Biochemist: A lysine on one of the target's helices lies against the nanobody's framework, CDR2 and CDR3 all at once. The target is a bacterial lactose/cellobiose-specific IIB subunit of the phosphotransferase system.

Its sequence is: MIKILLACNAGMSTSLLVNKMKKVAAEHKLEADIKAVPEIQAPSHFNDINILLLGPQIKFLENKMIELADGRFPVVTINTQKYGMMDGLGVLKDAILAIKEFKKANAQ

The starting nanobody is: EVQLVESGGGLVQAGGSLRLFCAASGFTFSKTLMAWLRQAPGKRREWVADISSDGFPLYADSVKDRFTISRDNAKNTVSLQMNSLKPEDTAIYFCARTKPPNPLLLAVDESDFDYWGQGTQVTVSS

A model of the two together, with the target as the first chain:
């Protein structure tokens, strides 16, 4: 089960993007747990996720989130065009690839 | 007796193309994530591409847009179309299946796979 957390700023809706990502995962029988929280709530999940995705509007928090993640998982800001287009397939593929490249880099 | 047999390797000039094939037997291929790994001289086997049971492909950054993985569940085969080959693609290429229980999308190094074939050599000359 791959656990994907999206963080966004308060008042922004990511529910459509999350639903599109879940649909793609279900269509391809990919075992993924995908949820979104406001950025202030994200650190409470850091013991239970494989990747943190940041909405483009909070990219300025990326370095802080990487520091808080403390090497446990990758922190990646969602591509602005894919976010705006609600490209669930593209965002899901980017997330999975980031997890695999992270594991590859740490599999020494 | 799980068997994976790779073929299609050879010598090719840079910029050229090759297509690798893998024939699989001894397990439920249609329910199994399959992958291609490669091992360059003096290096560990590294993940190149994988494909889910229903045909969802993923690629390492180094081969994205140049390689295409596909599968035929009726024939129990996986193939790897390799275009725009570079000398750095020179390696022994292995077809592999993921180790159960399968963390399907987290399999990236040889410890995540339980069976692979003897490999097929790909050599790209400059």

How do they meet?

Structural biologist: All the structures and outcomes here are computed, not measured. Numbering runs sequentially along each chain, without an antibody scheme. Your lysine is target Lys100, which forms a salt bridge with binder Asp50. Binder Phe56, Leu58, Leu105 and Leu106 cover a hydrophobic patch that includes target Ile2, Leu30, Leu89, Ile96 and Ile99.

Biochemist: The first step changes binder serine 52 to glutamine in CDR2 and aspartate 109 to leucine in CDR3. Which way does binding move?

Structural biologist: Upward: predicted binding improves greatly, and this becomes the incumbent, the design that further changes build on. Ser52 has no stable contact, whereas Gln52 reaches target Leu30. Asp109 only grazes target Ala107, while Leu109 rests against both Ala107 and Lys103. Elsewhere, binder Arg44 meets target Gln108, and binder Glu46 loses its salt bridge to target Lys104. Added packing probably helps, but this step cannot apportion the credit.

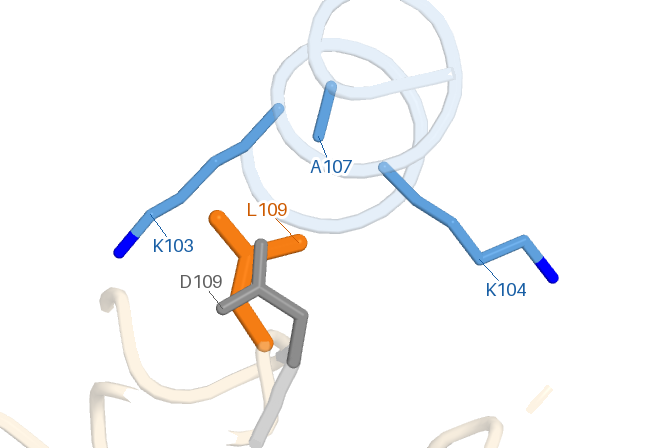
Aspartate 109 to leucine, with the old side chain gray, the new one orange, and target Lys103, Lys104 and Ala107 blue. Only one of the repeated predictions is pictured each time, with dashes for its possible hydrogen bonds; the discussion ignores those that don't recur across predictions.

Biochemist: What is the consequence of leucine 105 to histidine, in CDR3?

Structural biologist: Essentially unaltered binding is predicted, so the incumbent stays. Like leucine, His105 contacts target Ile2, Leu30 and Ile96. It adds contact with target Glu31 and a backbone hydrogen bond to Lys100, while binder Arg44 leaves target Gln108. The additions bring no evident net benefit.

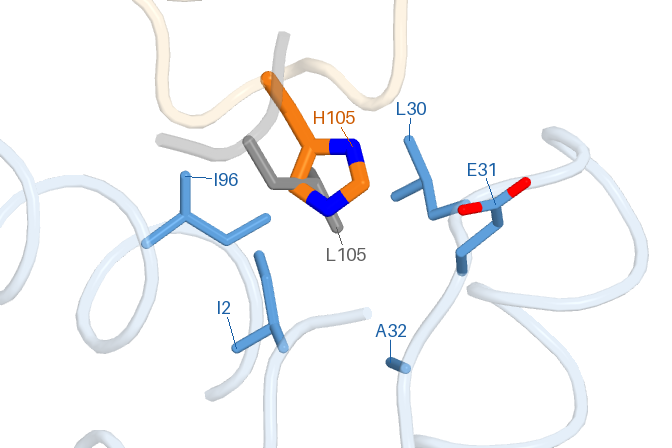
Leucine 105 to histidine, beside target Ile2, Leu30, Glu31 and Ile96.

Biochemist: In which direction does leucine 105 to methionine shift affinity?

Structural biologist: Neither; predicted affinity is about the same, and leucine remains. Met105 keeps target Ile96 and makes the backbone hydrogen bond to Lys100, but gives up Ile2 and Leu30. Binder Arg44 again loses its contact. The position seems to tolerate some variety among largely uncharged side chains.

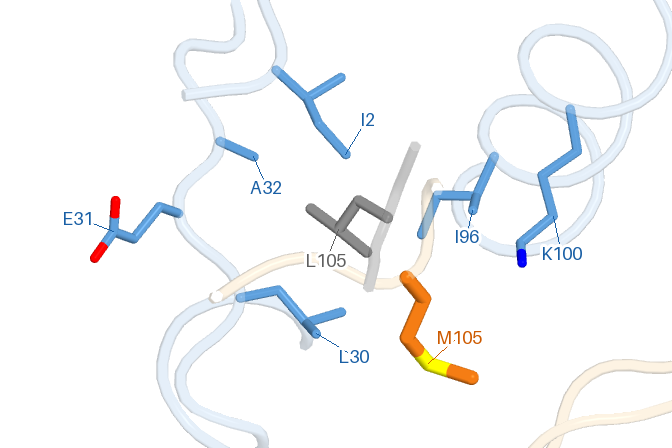
Leucine 105 to methionine, with target Ile2, Leu30, Ile96 and Lys100.

Biochemist: How does phenylalanine 56 to arginine, in CDR2, alter the interaction?

Structural biologist: The modelled interaction is greatly diminished, and the change is dropped. Phe56 nestles among target His28, Leu30, Leu89 and Lys93. The arginine variant cannot be placed reliably, so its contacts are unknown. Plausibly, a charged group is costly to bury in this mostly nonpolar spot, especially near a lysine.

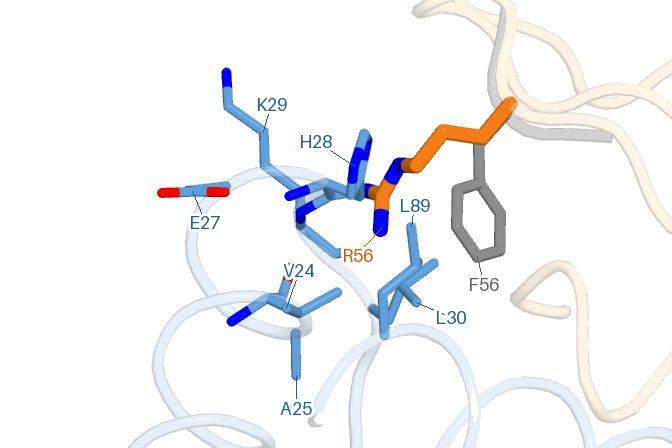
Phenylalanine 56 to arginine, overlaid on the earlier design's pose near target Val24, His28, Leu30 and Leu89.

Biochemist: Does binding move with aspartate 54 to tyrosine, also in CDR2?

Structural biologist: Upward: predicted binding improves, and Tyr54 joins the incumbent. Asp54 touches and hydrogen-bonds to target His28. Tyrosine spans His28 and Lys29, hydrogen-bonding to the latter. Binder Phe56 also gains target Val24, Leu92 and Ile96, though binder Arg44 loses target Gln108. The ring may both cover more surface and help seat its neighbour.

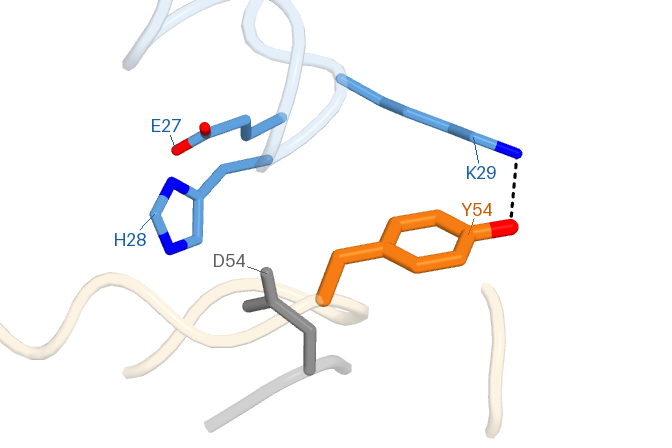
Aspartate 54 to tyrosine, beside target Glu27, His28 and Lys29.

Biochemist: How would you summarise phenylalanine 56 to tryptophan?

Structural biologist: Sharply reduced binding in the prediction, so Phe56 stays. Tryptophan keeps the same target partners except Val24. Elsewhere, binder Leu58 loses target Leu97, binder Leu109 loses target Lys104, and binder Asp61 approaches the like charge of target Glu101. I infer that the larger ring fits only by shifting the rest of the interface.

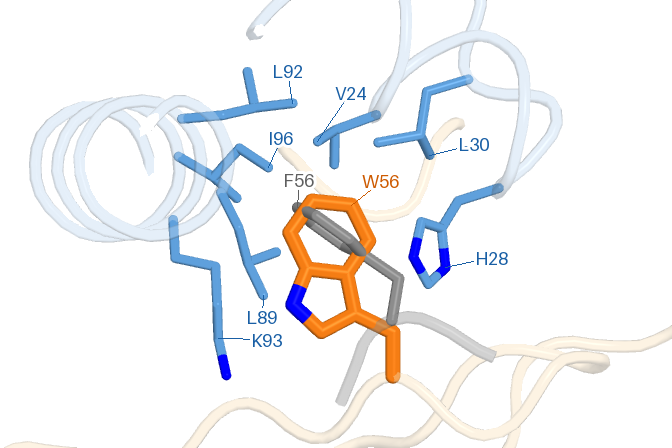
Phenylalanine 56 to tryptophan, among target Val24, His28, Leu30, Leu89, Leu92, Lys93 and Ile96.

Biochemist: Where do you expect proline 57 to alanine, next door, to take affinity?

Structural biologist: In neither direction; computed affinity is roughly unchanged, and the incumbent keeps proline. Either residue hydrogen-bonds to target Lys93 through its backbone, which may be why this exchange of side chains matters little.

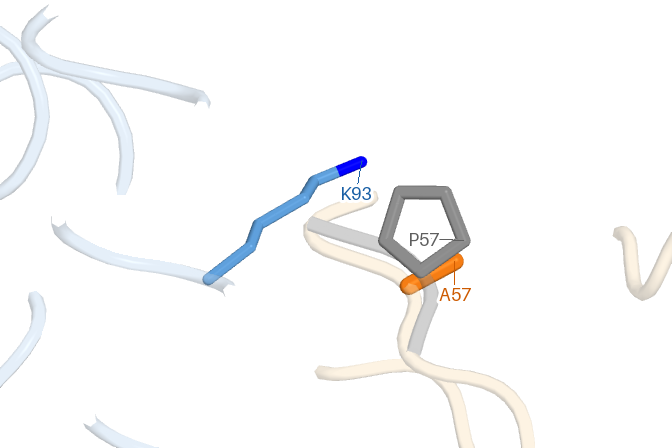
Proline 57 to alanine, beside target Lys93.

Biochemist: What does leucine 104 to phenylalanine, in CDR3, do to the interaction?

Structural biologist: The predicted interaction is diminished, so leucine is retained. Neither residue has a lasting contact with the target. However, binder Tyr54 loses its hydrogen bond to target Lys29, and binder Phe56 loses target Val24. The effect looks indirect, and the contacts do not show how it arises.

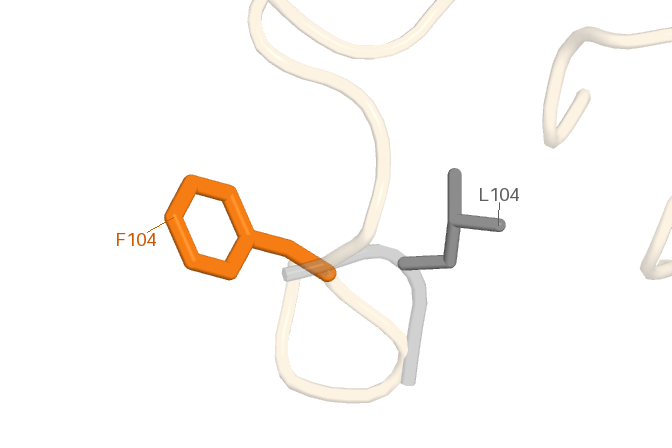
Leucine 104 to phenylalanine, with no target residue close enough to draw.

Biochemist: Which way does binding go with tyrosine 54 to tryptophan?

Structural biologist: Downward: predicted binding deteriorates severely, and tyrosine stays. Trp54 still lies against target His28 and Lys29, but hydrogen-bonds to the His28 backbone instead of to Lys29. Binder Gln52 loses target Leu30, and binder Phe56 loses target Val24 and Leu92. The bulkier ring may lever its neighbours away from the patch.

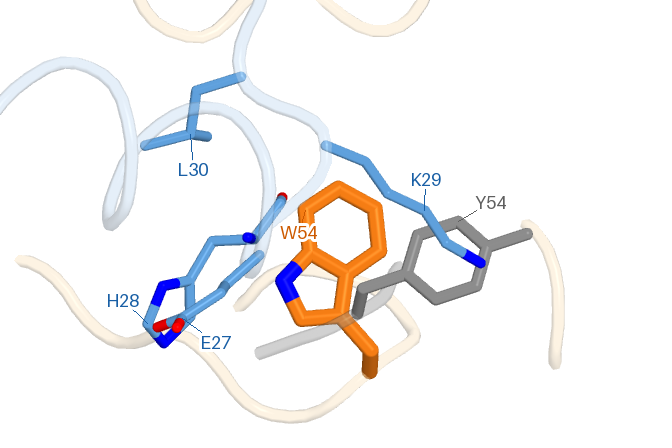
Tyrosine 54 to tryptophan, with target Glu27, His28, Lys29 and Leu30.

Biochemist: And the consequence of tyrosine 54 to lysine?

Structural biologist: Reduced binding is predicted, so the incumbent stands. Lys54 keeps target His28, but trades the packing and hydrogen bond with target Lys29 for a close approach of positive charges. Binder Phe56 loses target Val24, and binder Pro57 loses its bond to target Lys93. Repulsion probably contributes.

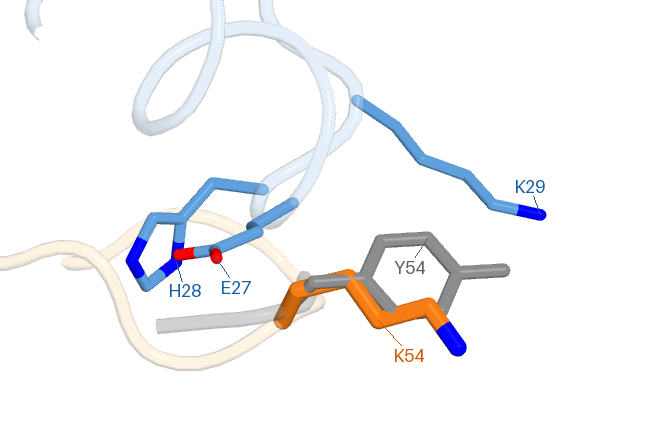
Tyrosine 54 to lysine, beside target Glu27, His28 and Lys29.

Biochemist: This step pairs tyrosine 59 to histidine in CDR2 with leucine 109 to isoleucine in CDR3. How does affinity shift?

Structural biologist: Downward; affinity is expected to drop, and neither change is kept. Residue 59 only brushes target Leu97 either way. Ile109 holds target Lys103 and Ala107 but lacks the incumbent's contact with Lys104. Binder Gln52 gains a hydrogen bond to the target's His28 backbone, yet binder Phe56 loses target Val24 and Leu92, and binder Pro57 loses its bond. Isoleucine's earlier branching may suit the helix less, though either change could be responsible.

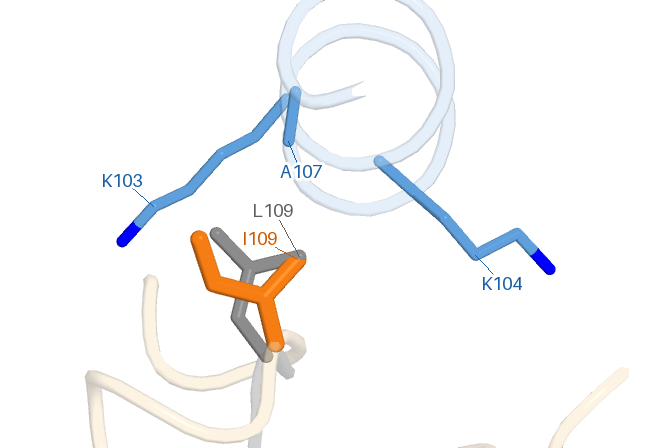
Leucine 109 to isoleucine, beside target Lys103, Lys104 and Ala107.

Biochemist: How does threonine 98 to alanine, in CDR3, alter the interaction?

Structural biologist: The modelled interaction is enhanced, and Ala98 enters the incumbent. Neither residue contacts the target consistently. Binder Gln52 gains the hydrogen bond to the target's His28 backbone, while binder Tyr54 and Leu106 lose theirs to target Lys29 and Lys103, respectively. The loop may settle differently, but these contacts do not explain the gain.

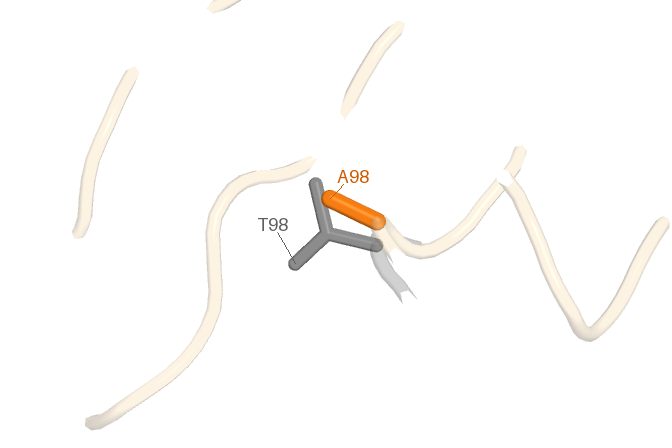
Threonine 98 to alanine, with no target residue near enough to show.

Biochemist: With Ala98 in place, which way does tyrosine 54 to tryptophan move binding?

Structural biologist: Downward: predicted binding again deteriorates greatly, and Tyr54 remains. Tryptophan keeps target His28 and Lys29 and bonds to the His28 backbone, while binder Gln52 loses both its own bond there and target Leu30. Binder Phe56 loses target Leu92, although binder Leu106 regains its bond. In both backgrounds, tryptophan seems to fit at its neighbours' expense.

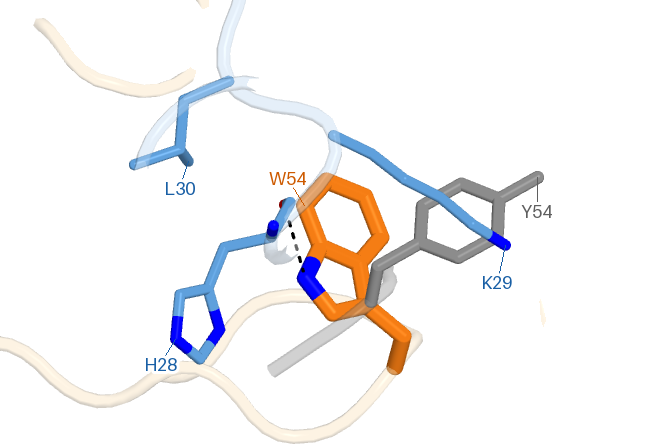
Tyrosine 54 to tryptophan, beside target His28, Lys29 and Leu30.

Biochemist: What follows from glutamine 52 to serine, which restores the starting residue?

Structural biologist: Reduced binding, by prediction, so glutamine stays. Serine loses the hydrogen bond to the target's His28 backbone and scarcely reaches Leu30. Binder Phe56 loses target Leu92 and Ile96, and binder Pro57 loses its bond, while binder Leu106 recovers its own. This isolates a contribution from Gln52, probably owed to its longer reach.

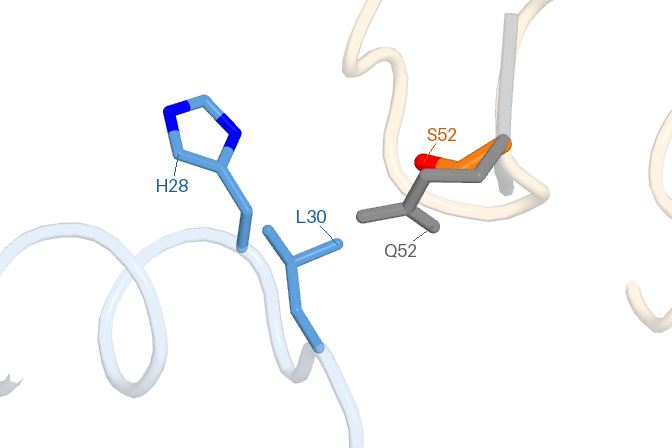
Glutamine 52 to serine, with target His28 and Leu30.

Biochemist: What direction do you predict for leucine 105 to arginine?

Structural biologist: Downward; computed affinity drops steeply, and leucine is kept. Leu105 sits against target Ile2, Leu30 and Ile96, with its backbone bonded to Lys100. The arginine variant yields no trustworthy placement. Since histidine and methionine are tolerated in an earlier incumbent, I suspect the trouble is a long, fully charged side chain on a greasy surface.

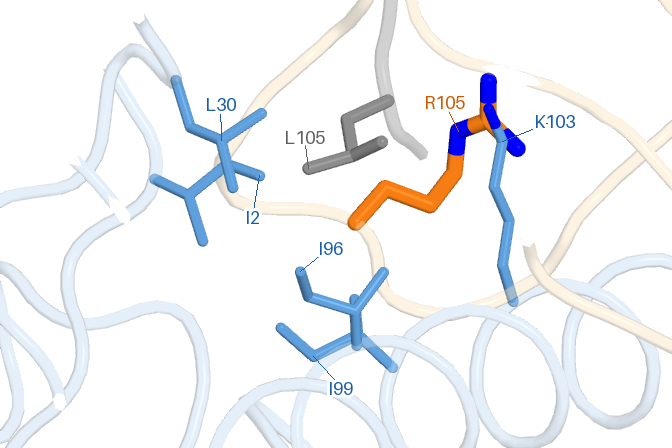
Leucine 105 to arginine, overlaid on the earlier design's pose near target Ile2, Leu30, Ile96, Ile99 and Lys103.

Biochemist: How does aspartate 50 to glycine, in CDR2, affect the interaction?

Structural biologist: The predicted interaction is greatly diminished, so Asp50 stays. Glycine forfeits the salt bridge to target Lys100 and makes no stable contact. Binder Tyr54 loses target His28 and binder Phe56 loses target Leu92 and Ile96, though binder Leu106 regains its bond. The missing charge pair is the likely cause, perhaps compounded by a looser backbone.

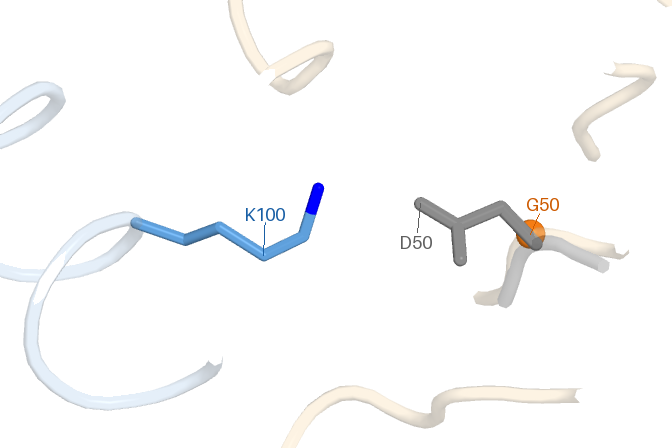
Aspartate 50 to glycine, beside target Lys100.

Biochemist: Which design comes out best overall?

Structural biologist: The one carrying serine 52 to glutamine, aspartate 54 to tyrosine, threonine 98 to alanine and aspartate 109 to leucine. It is predicted to bind far better than the start, with a confidently modelled interface.

Its sequence is: EVQLVESGGGLVQAGGSLRLFCAASGFTFSKTLMAWLRQAPGKRREWVADIQSYGFPLYADSVKDRFTISRDNAKNTVSLQMNSLKPEDTAIYFCARAKPPNPLLLAVLESDFDYWGQGTQVTVSS

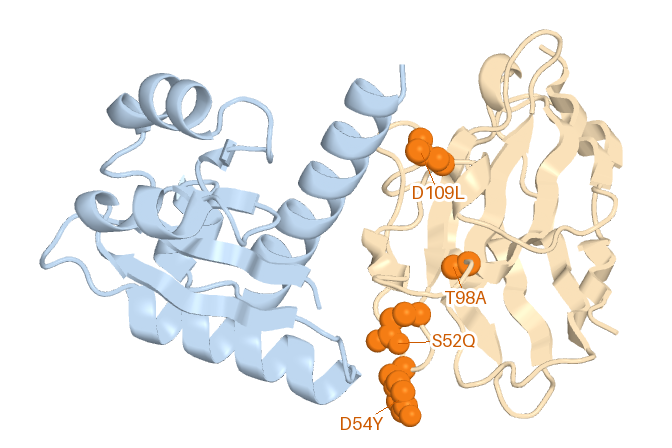
The whole final complex, with the target pale blue, the binder pale orange and the side chains that differ from the start as orange spheres.

Biochemist: So what does this target want from a binder?

Structural biologist: The predictions favor snug cover of its hydrophobic patch, with acidic partners for nearby lysines. Binder Asp50 pairs with target Lys100, and binder Asp112 with target Lys103, though the latter pair is untested. On the patch, they favor phenylalanine at binder position 56 and leucine at 105, where histidine or methionine does about as well. Binder Gln52 and Tyr54 suit the target's stretch from His28 to Leu30. Binder Leu109 lies along the lysine-bearing helix, although its separate contribution is unknown. Away from direct contact, the binder fares better with alanine than threonine at 98, and with leucine than phenylalanine at 104.

The predictions argue against removing the binder's acid at 50, shortening 52 to serine, or placing lysine at 54 or arginine at 56 or 105. They also disfavor tryptophan at 54 or 56, where the larger ring keeps most local contacts while other residues lose theirs.